Interviewer: How does a nanobody grip strands and loops that mix exposed hydrophobic side chains with charges of both signs? That is the problem at this site on acetolactate synthase.

The target sequence is: MKLAAALVLAATPALAIDVPSGQPVDLQEVLVDEIGAETWLRFRFTAPQIARDGGHIGHAQAGPDMAFLCDTLVIPYMAQYALAGDMIVISLADRVTEFGAVDPDATQFFEAFRVNGDTCIWEAL

The starting nanobody is: QVQLVESGGGLVQAEGSLRLSCLVSGDISDNNALGWYRQAPGKQREFVARITDDGSTKYADSVRGRFTISKDNSKKTLYLQMGSLQPEDTAVYYCRLLFDDYYWGQGTQVTVSS

Folding the sequences together gives this model.
């Protein structure tokens, strides 16, 4: 069993990240995941307002939020910590979840990107 | 919710061929990628191949040129065409959604005899 290295860096304060929908998001963890010859970086966020029960943010609003997070948070994060990857996966979950565990009550949305310079390019996957 | 069901495994002689299928049912988000993994007895599960929604493919070096991944969106089915099979290809083969690994299939056994 290979443990994904959870890069737990000095906690940045939970500053308001002004995503397009206005919903609060917080970075839960960053994982490095090897898929064949590729390195995939997984940026896992919590976003309580996407919850099926009590939330009001659906995937249509959350998609642009994830693209914004990629450009404004992920790119600087990669530069700061000297991270490289072939694919960036951004996920939002309405609660803290364990990667790889089934949680049928949790709502999650995902988007994938490749980095081109200082910009994330959405992958139509 | 989402279910992944593999089929098509079996016993085959070396240099033979098999085609594995993975039926995807339930609601999945757009922009998923699907992949095949395998696990031989006593070994860690390893990547075999993946295909993105736009048809881009990647393969493990050990199977490049012998295996072909494809999908049929109308049937919601992922395929793995395996050719030139060798005993080291013996494993349980799993399909998986690649962006979050909540969803694995039960696996299908492939056994290659010499």
């Amino acid at each position: 069993m290979k443990l994904a290295a959870a890069l737990v860096l000095a906690a940045t304060p939970a500053l308001a990240i002004d995503v397009p929908s206005g919903q609060p998001v917080d970075l839960q963890e960053v994982l490095v995941d090897e898929i064949g010859a590729e390195t995939w970086l997984r940026f896992r966020f919590t976003a309580p307002q996407i919850a099926r029960d009590g939330g009001h943010i659906g995937h249509a609003q959350a998609g642009p939020d994830m693209a914004f997070l990629c450009d404004t948070l992920v790119i600087p994060y990669m530069a700061q910590y000297a991270l490289a990857g072939d694919m960036i996966v951004i996920s939002l979950a309405d609660r803290v979840t364990e990667f790889g565990a089934v949680d049928p009550d949790a709502t999650q949305f995902f988007e994938a990107f490749r980095v081109n310079g200082d910009t994330c390019i959405w992958e139509a996957l | 919710q989402v279910q992944l069901v593999e089929s098509g495994g079996g016993l085959v002689q070396a240099e033979g061929s098999l085609r594995l299928s993975c039926l995807v049912s339930g609601d999945i988000s757009d922009n998923n990628a699907l992949g095949w993994y395998r696990q031989a007895p006593g070994k860690q599960r390893e990547f075999v191949a993946r295909i993105t929604d736009d048809g881009s493919t990647k393969y493990a070096d050990s199977v490049r040129g012998r295996f072909t991944i494809s999908k049929d969106n109308s049937k919601k089915t992922l395929y793995l065409q395996m050719g030139s099979l060798q005993p080291e290809d013996t494993a349980v083969y799993y399909c998986r959604l690649l962006f979050d690994d909540y969803y694995w299939g039960q696996g299908t056994q492939v056994t290659v005899s010499s």

Designer: Every structure and outcome here is computed, and none has experimental support. Numbering runs sequentially along each chain, without an antibody scheme.

Interviewer: What about arginine 50 to tyrosine in CDR2, with tyrosine 102 to histidine in CDR3?

Designer: A large predicted gain, giving our new working design. Tyr50 trades a salt bridge with target Glu38 for a hydrogen bond, adds packing against Ile35 and Trp40, and removes a charge near Arg114. As the pose shifts, His102 reaches more of the target's Gly100–Val102 loop, plus Phe110. Either mutation could be responsible.

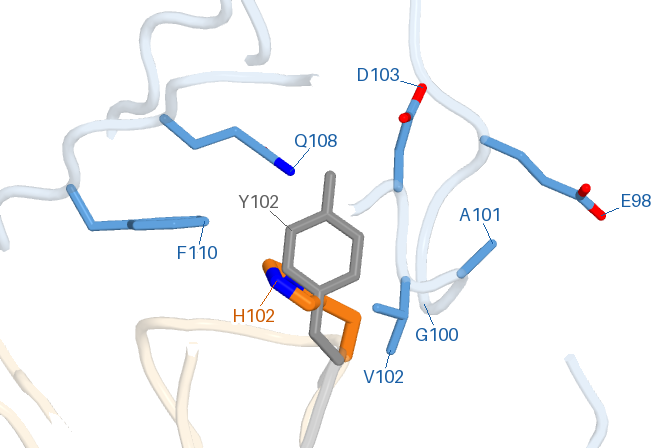
Tyrosine 102 to histidine near target Val102 and Phe110, with the old side chain gray, the new orange and target residues blue. These views use one predicted model apiece and draw its polar contacts as dashes; the description keeps to bonds found in a majority of the models.

Interviewer: Asparagine 31 to methionine in CDR1, and aspartate 53 to tyrosine in CDR2?

Designer: They are predicted to impair binding severely. Asn31 hydrogen-bonds to the target's Glu111 and terminal backbone and rests against Trp122; methionine only grazes Leu125. Tyr53 adds target Ala124, apparently too little compensation.

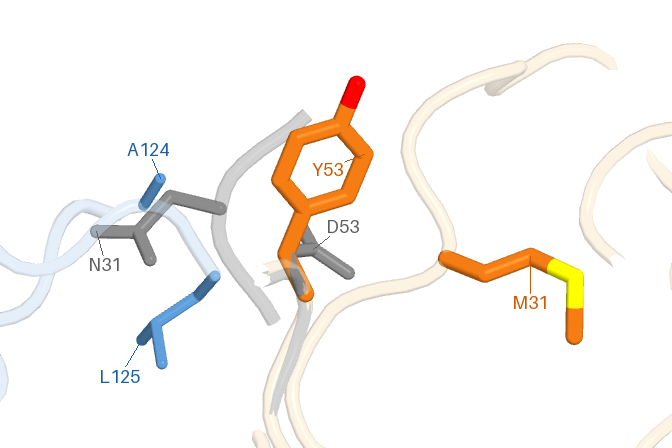
Asparagine 31 to methionine and aspartate 53 to tyrosine near target Ala124 and Leu125, with the old binder overlaid on the new pose.

Interviewer: Histidine 102 to arginine?

Designer: That is expected to reduce affinity. The pose shifts, and Arg102 leaves histidine's partners for target Asp103, Ala106 and Gln108, landing near Arg52, which may repel it.

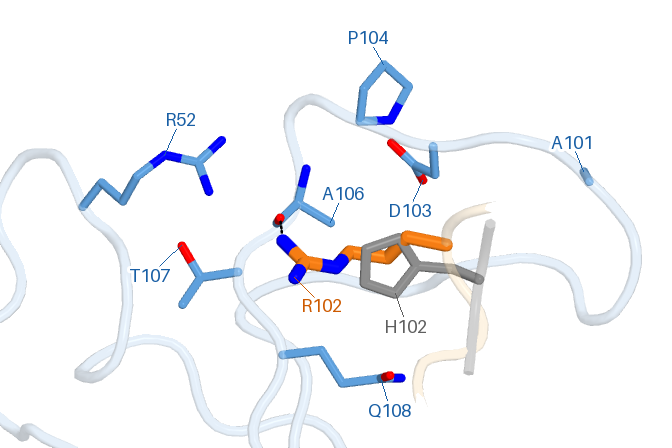
Histidine 102 to arginine near target Arg52, Asp103 and Gln108, with the old binder overlaid on the new pose.

Interviewer: Aspartate 53 to methionine, with phenylalanine 99 to valine and histidine 102 to methionine in CDR3?

Designer: The trio is predicted to be helpful and becomes the working design. Met53 adds a backbone hydrogen bond with target Leu125. The smaller Val99 sheds some packing but keeps target Trp40 and Arg42, while Met102 meets Gln108 and Phe110. Their contributions cannot be separated.

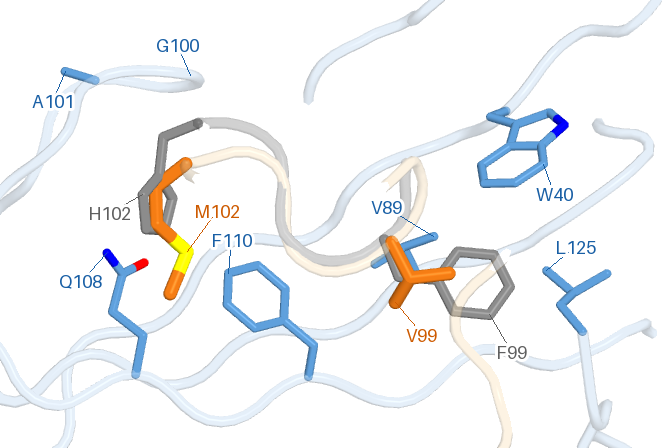
Phenylalanine 99 to valine and histidine 102 to methionine near target Trp40, Gln108 and Phe110.

Interviewer: Asparagine 31 to serine, plus aspartate 100 to tryptophan and aspartate 101 to glycine in CDR3?

Designer: A large predicted loss, with a shifted pose. Ser31 gives up target Glu111 and Trp122. Glycine forfeits Asp101's salt bridge to target Arg42 and hydrogen bond to Gly100, while Trp100 finds no partner beyond Phe110. The missing polar anchors probably matter.

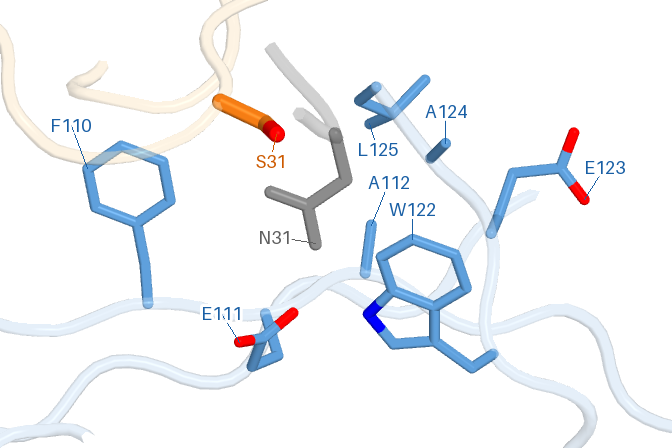
Asparagine 31 to serine near target Glu111, Trp122 and Leu125.

Interviewer: Tyrosine 50 to valine and aspartate 100 to glutamate?

Designer: These are predicted to be harmless, but no improvement, so the working design stays. Val50 keeps only target Ile35, and Glu100 still touches Phe110. New CDR1 contacts may compensate, but tyrosine's bond to target Glu38 looks dispensable.

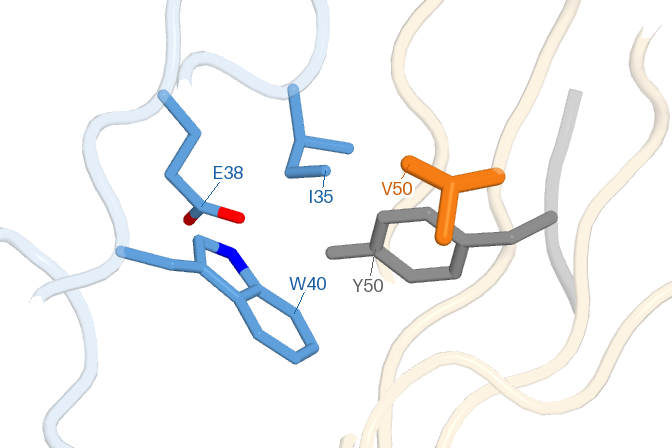
Tyrosine 50 to valine near target Ile35, Glu38 and Trp40.

Interviewer: Tyrosine 50 to phenylalanine, valine 99 to tryptophan and aspartate 101 to phenylalanine?

Designer: The combination is predicted to be very harmful. No reliable pose emerges, so contacts cannot explain it. Chemically, it removes a hydroxyl and a salt-bridging carboxylate while adding bulk to CDR3.

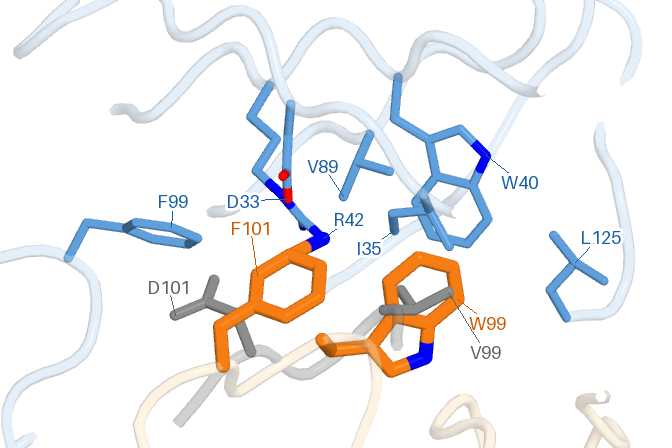
Valine 99 to tryptophan and aspartate 101 to phenylalanine, with target Trp40, Arg42 and Phe99.

Interviewer: Methionine 102 to arginine?

Designer: This is expected to enhance affinity greatly, and it carries forward. Arg102 keeps target Gln108 and Phe110 and adds Ala101 and Val102, its long chain apparently serving as packing surface. Unlike in the earlier arginine variant, it avoids target Arg52, perhaps because the binder now has Met53 and Val99.

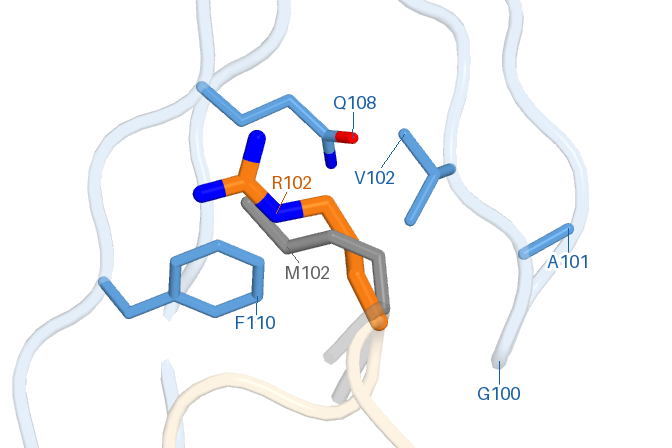
Methionine 102 to arginine near target Ala101, Val102, Gln108 and Phe110.

Interviewer: Valine 99 to leucine, with arginine 102 to tyrosine?

Designer: Together they are predicted to impair binding badly. Leu99 exchanges target Trp40 for Val89 and Phe110, while Tyr102 loses Gln108 and Phe110. Binder Asp101 also drops its bond to target Gly100, suggesting that CDR3 sits less well.

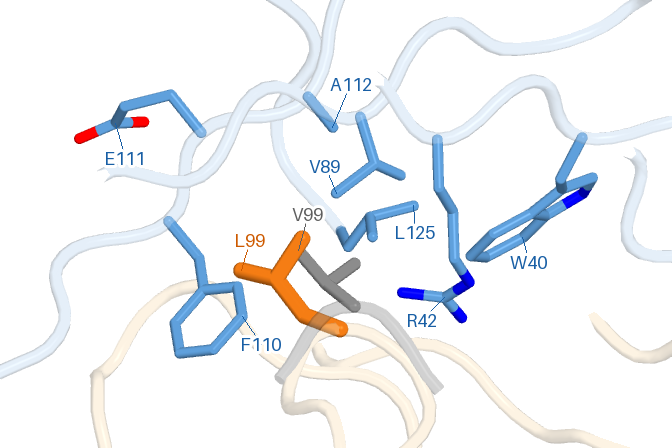
Valine 99 to leucine near target Trp40, Val89 and Phe110.

Interviewer: Asparagine 31 to phenylalanine, methionine 53 to glycine and aspartate 101 to glycine?

Designer: The predicted loss is large. All three replacements scarcely reach the target, giving up hydrogen bonds to its Glu111, Leu125 and Gly100 and the salt bridge to Arg42.

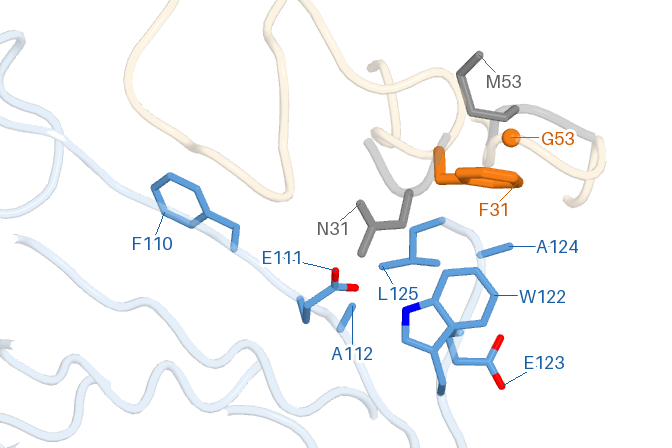
Asparagine 31 to phenylalanine and methionine 53 to glycine near target Glu111, Trp122 and Leu125.

Interviewer: Aspartate 100 to phenylalanine alone?

Designer: It is expected to reduce affinity sharply. Either side chain touches only target Phe110, but the binder's neighbors suffer: Val99 loses target Ala112, Asp101 its bond to Gly100, and Arg102 loses Ala101. The ring may disturb the loop's fit.

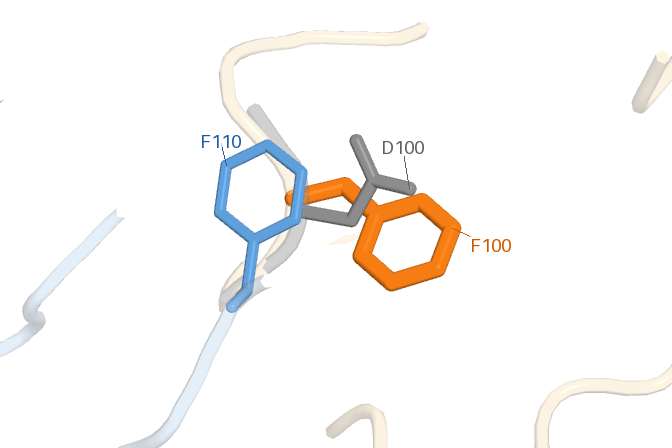
Aspartate 100 to phenylalanine beside target Phe110.

Interviewer: Aspartate 30 to asparagine and asparagine 32 to serine in CDR1?

Designer: Predicted binding is essentially unchanged, and neither mutation is kept. Both positions only brush the target before and after, which may explain their tolerance.

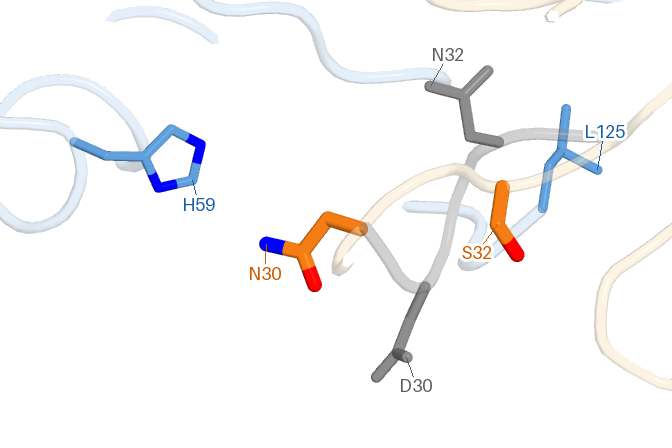
Aspartate 30 to asparagine and asparagine 32 to serine, with target His59 and Leu125.

Interviewer: Tyrosine 50 to glutamate?

Designer: That is predicted to be highly harmful. Packing against target Ile35 and Trp40 disappears, and a carboxylate now faces Glu38. Since the valine variant tolerates losing the ring, charge repulsion is the likely cause.

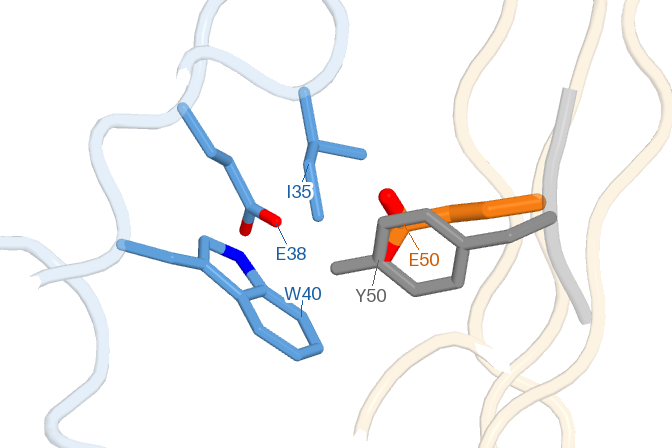
Tyrosine 50 to glutamate near target Ile35, Glu38 and Trp40.

Interviewer: Threonine 52 to valine in CDR2, and aspartate 101 to histidine?

Designer: The pair is predicted to impair binding. Val52 loses threonine's steady contact with target Leu125. His101 keeps the bond to target Gly100 but offers Arg42 a hydrogen bond in place of a salt bridge, probably a weaker pairing.

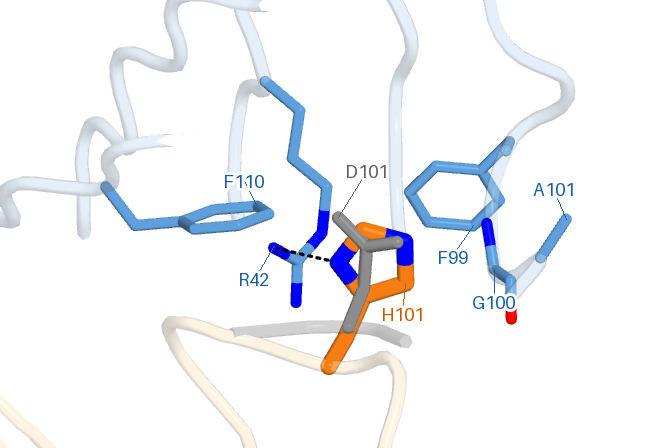
Aspartate 101 to histidine near target Arg42, Phe99 and Gly100.

Interviewer: Alanine 33 to proline in CDR1, with methionine 53 to serine?

Designer: This variant is predicted to be harmless, though it does not replace the working design. Pro33 keeps target Leu125 and adds Trp40. Ser53 loses methionine's packing but retains the backbone bond with target Leu125, which may be what counts.

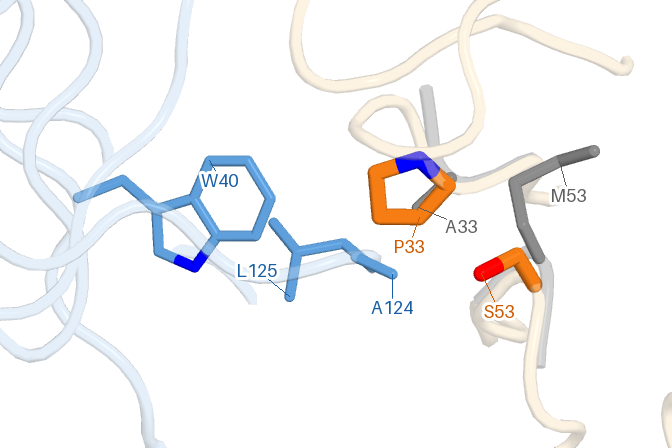
Alanine 33 to proline and methionine 53 to serine near target Trp40 and Leu125.

Interviewer: Leucine 98 to phenylalanine in CDR3, and arginine 102 to isoleucine?

Designer: They bring a large predicted loss. Phe98 preserves leucine's contacts with target Ile35, Trp40 and Arg42. The shorter Ile102 touches target Thr97 and Gln108 but abandons Ala101, Val102 and Phe110, making it the likelier cause, though unproven.

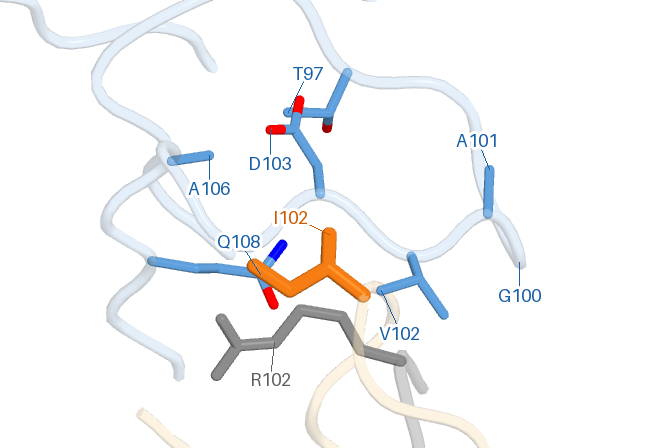
Arginine 102 to isoleucine near target Thr97, Val102 and Gln108.

Interviewer: Valine 99 to phenylalanine?

Designer: Restoring the ring is expected to reduce affinity greatly. It reaches target Val89 and Phe110 but loses Ala112 and the backbone bond to Arg42. The pose shifts, and binder Arg102 again approaches target Arg52, suggesting that this arginine needs a compact residue at 99.

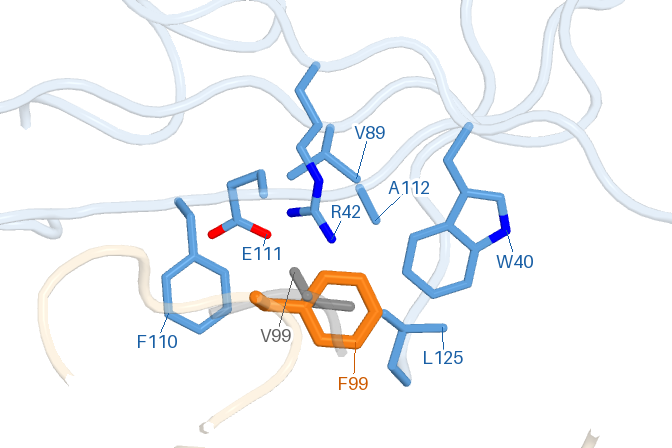
Valine 99 to phenylalanine near target Trp40, Arg42, Val89 and Phe110.

Interviewer: Which design comes out best?

Designer: The one carrying Tyr50, Met53, Val99 and Arg102, a large predicted gain over the start with a confidently modelled interface.

Its sequence is: QVQLVESGGGLVQAEGSLRLSCLVSGDISDNNALGWYRQAPGKQREFVAYITMDGSTKYADSVRGRFTISKDNSKKTLYLQMGSLQPEDTAVYYCRLLVDDRYWGQGTQVTVSS

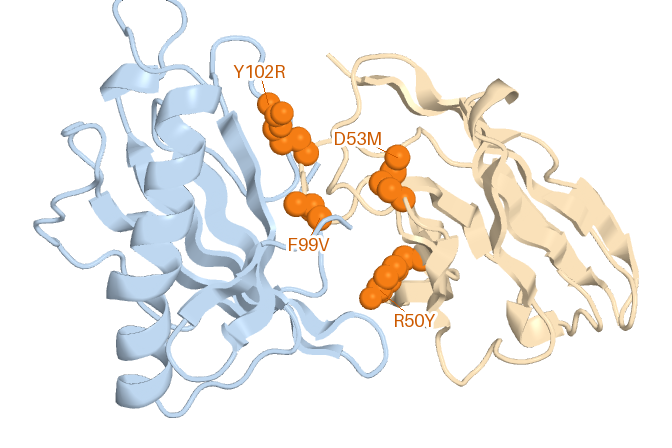
The final complex, with the target pale blue, the binder pale orange and side chains differing from the start as orange spheres.

Interviewer: So what does this target want from a binder?

Designer: The predictions favor a closely fitted CDR3. Binder Leu98 and a compact Val99 cover target Trp40 and bond through their backbones to Arg42. Binder Asp101 supplies a negative charge for that arginine and, with Val99 in place, the long Arg102 spans target Ala101, Val102, Gln108 and Phe110.

Position 50 suits an uncharged side chain that packs against target Ile35. Binder Asn31 offers a hydrogen bond to target Glu111, while Thr52 and the backbone at 53 hold target Leu125.

The predictions disfavor a negative charge at binder position 50 and aromatic rings at 100 or, alongside Arg102, at 99. Every variant replacing Asn31 or Asp101 also fares worse, though always with other mutations present.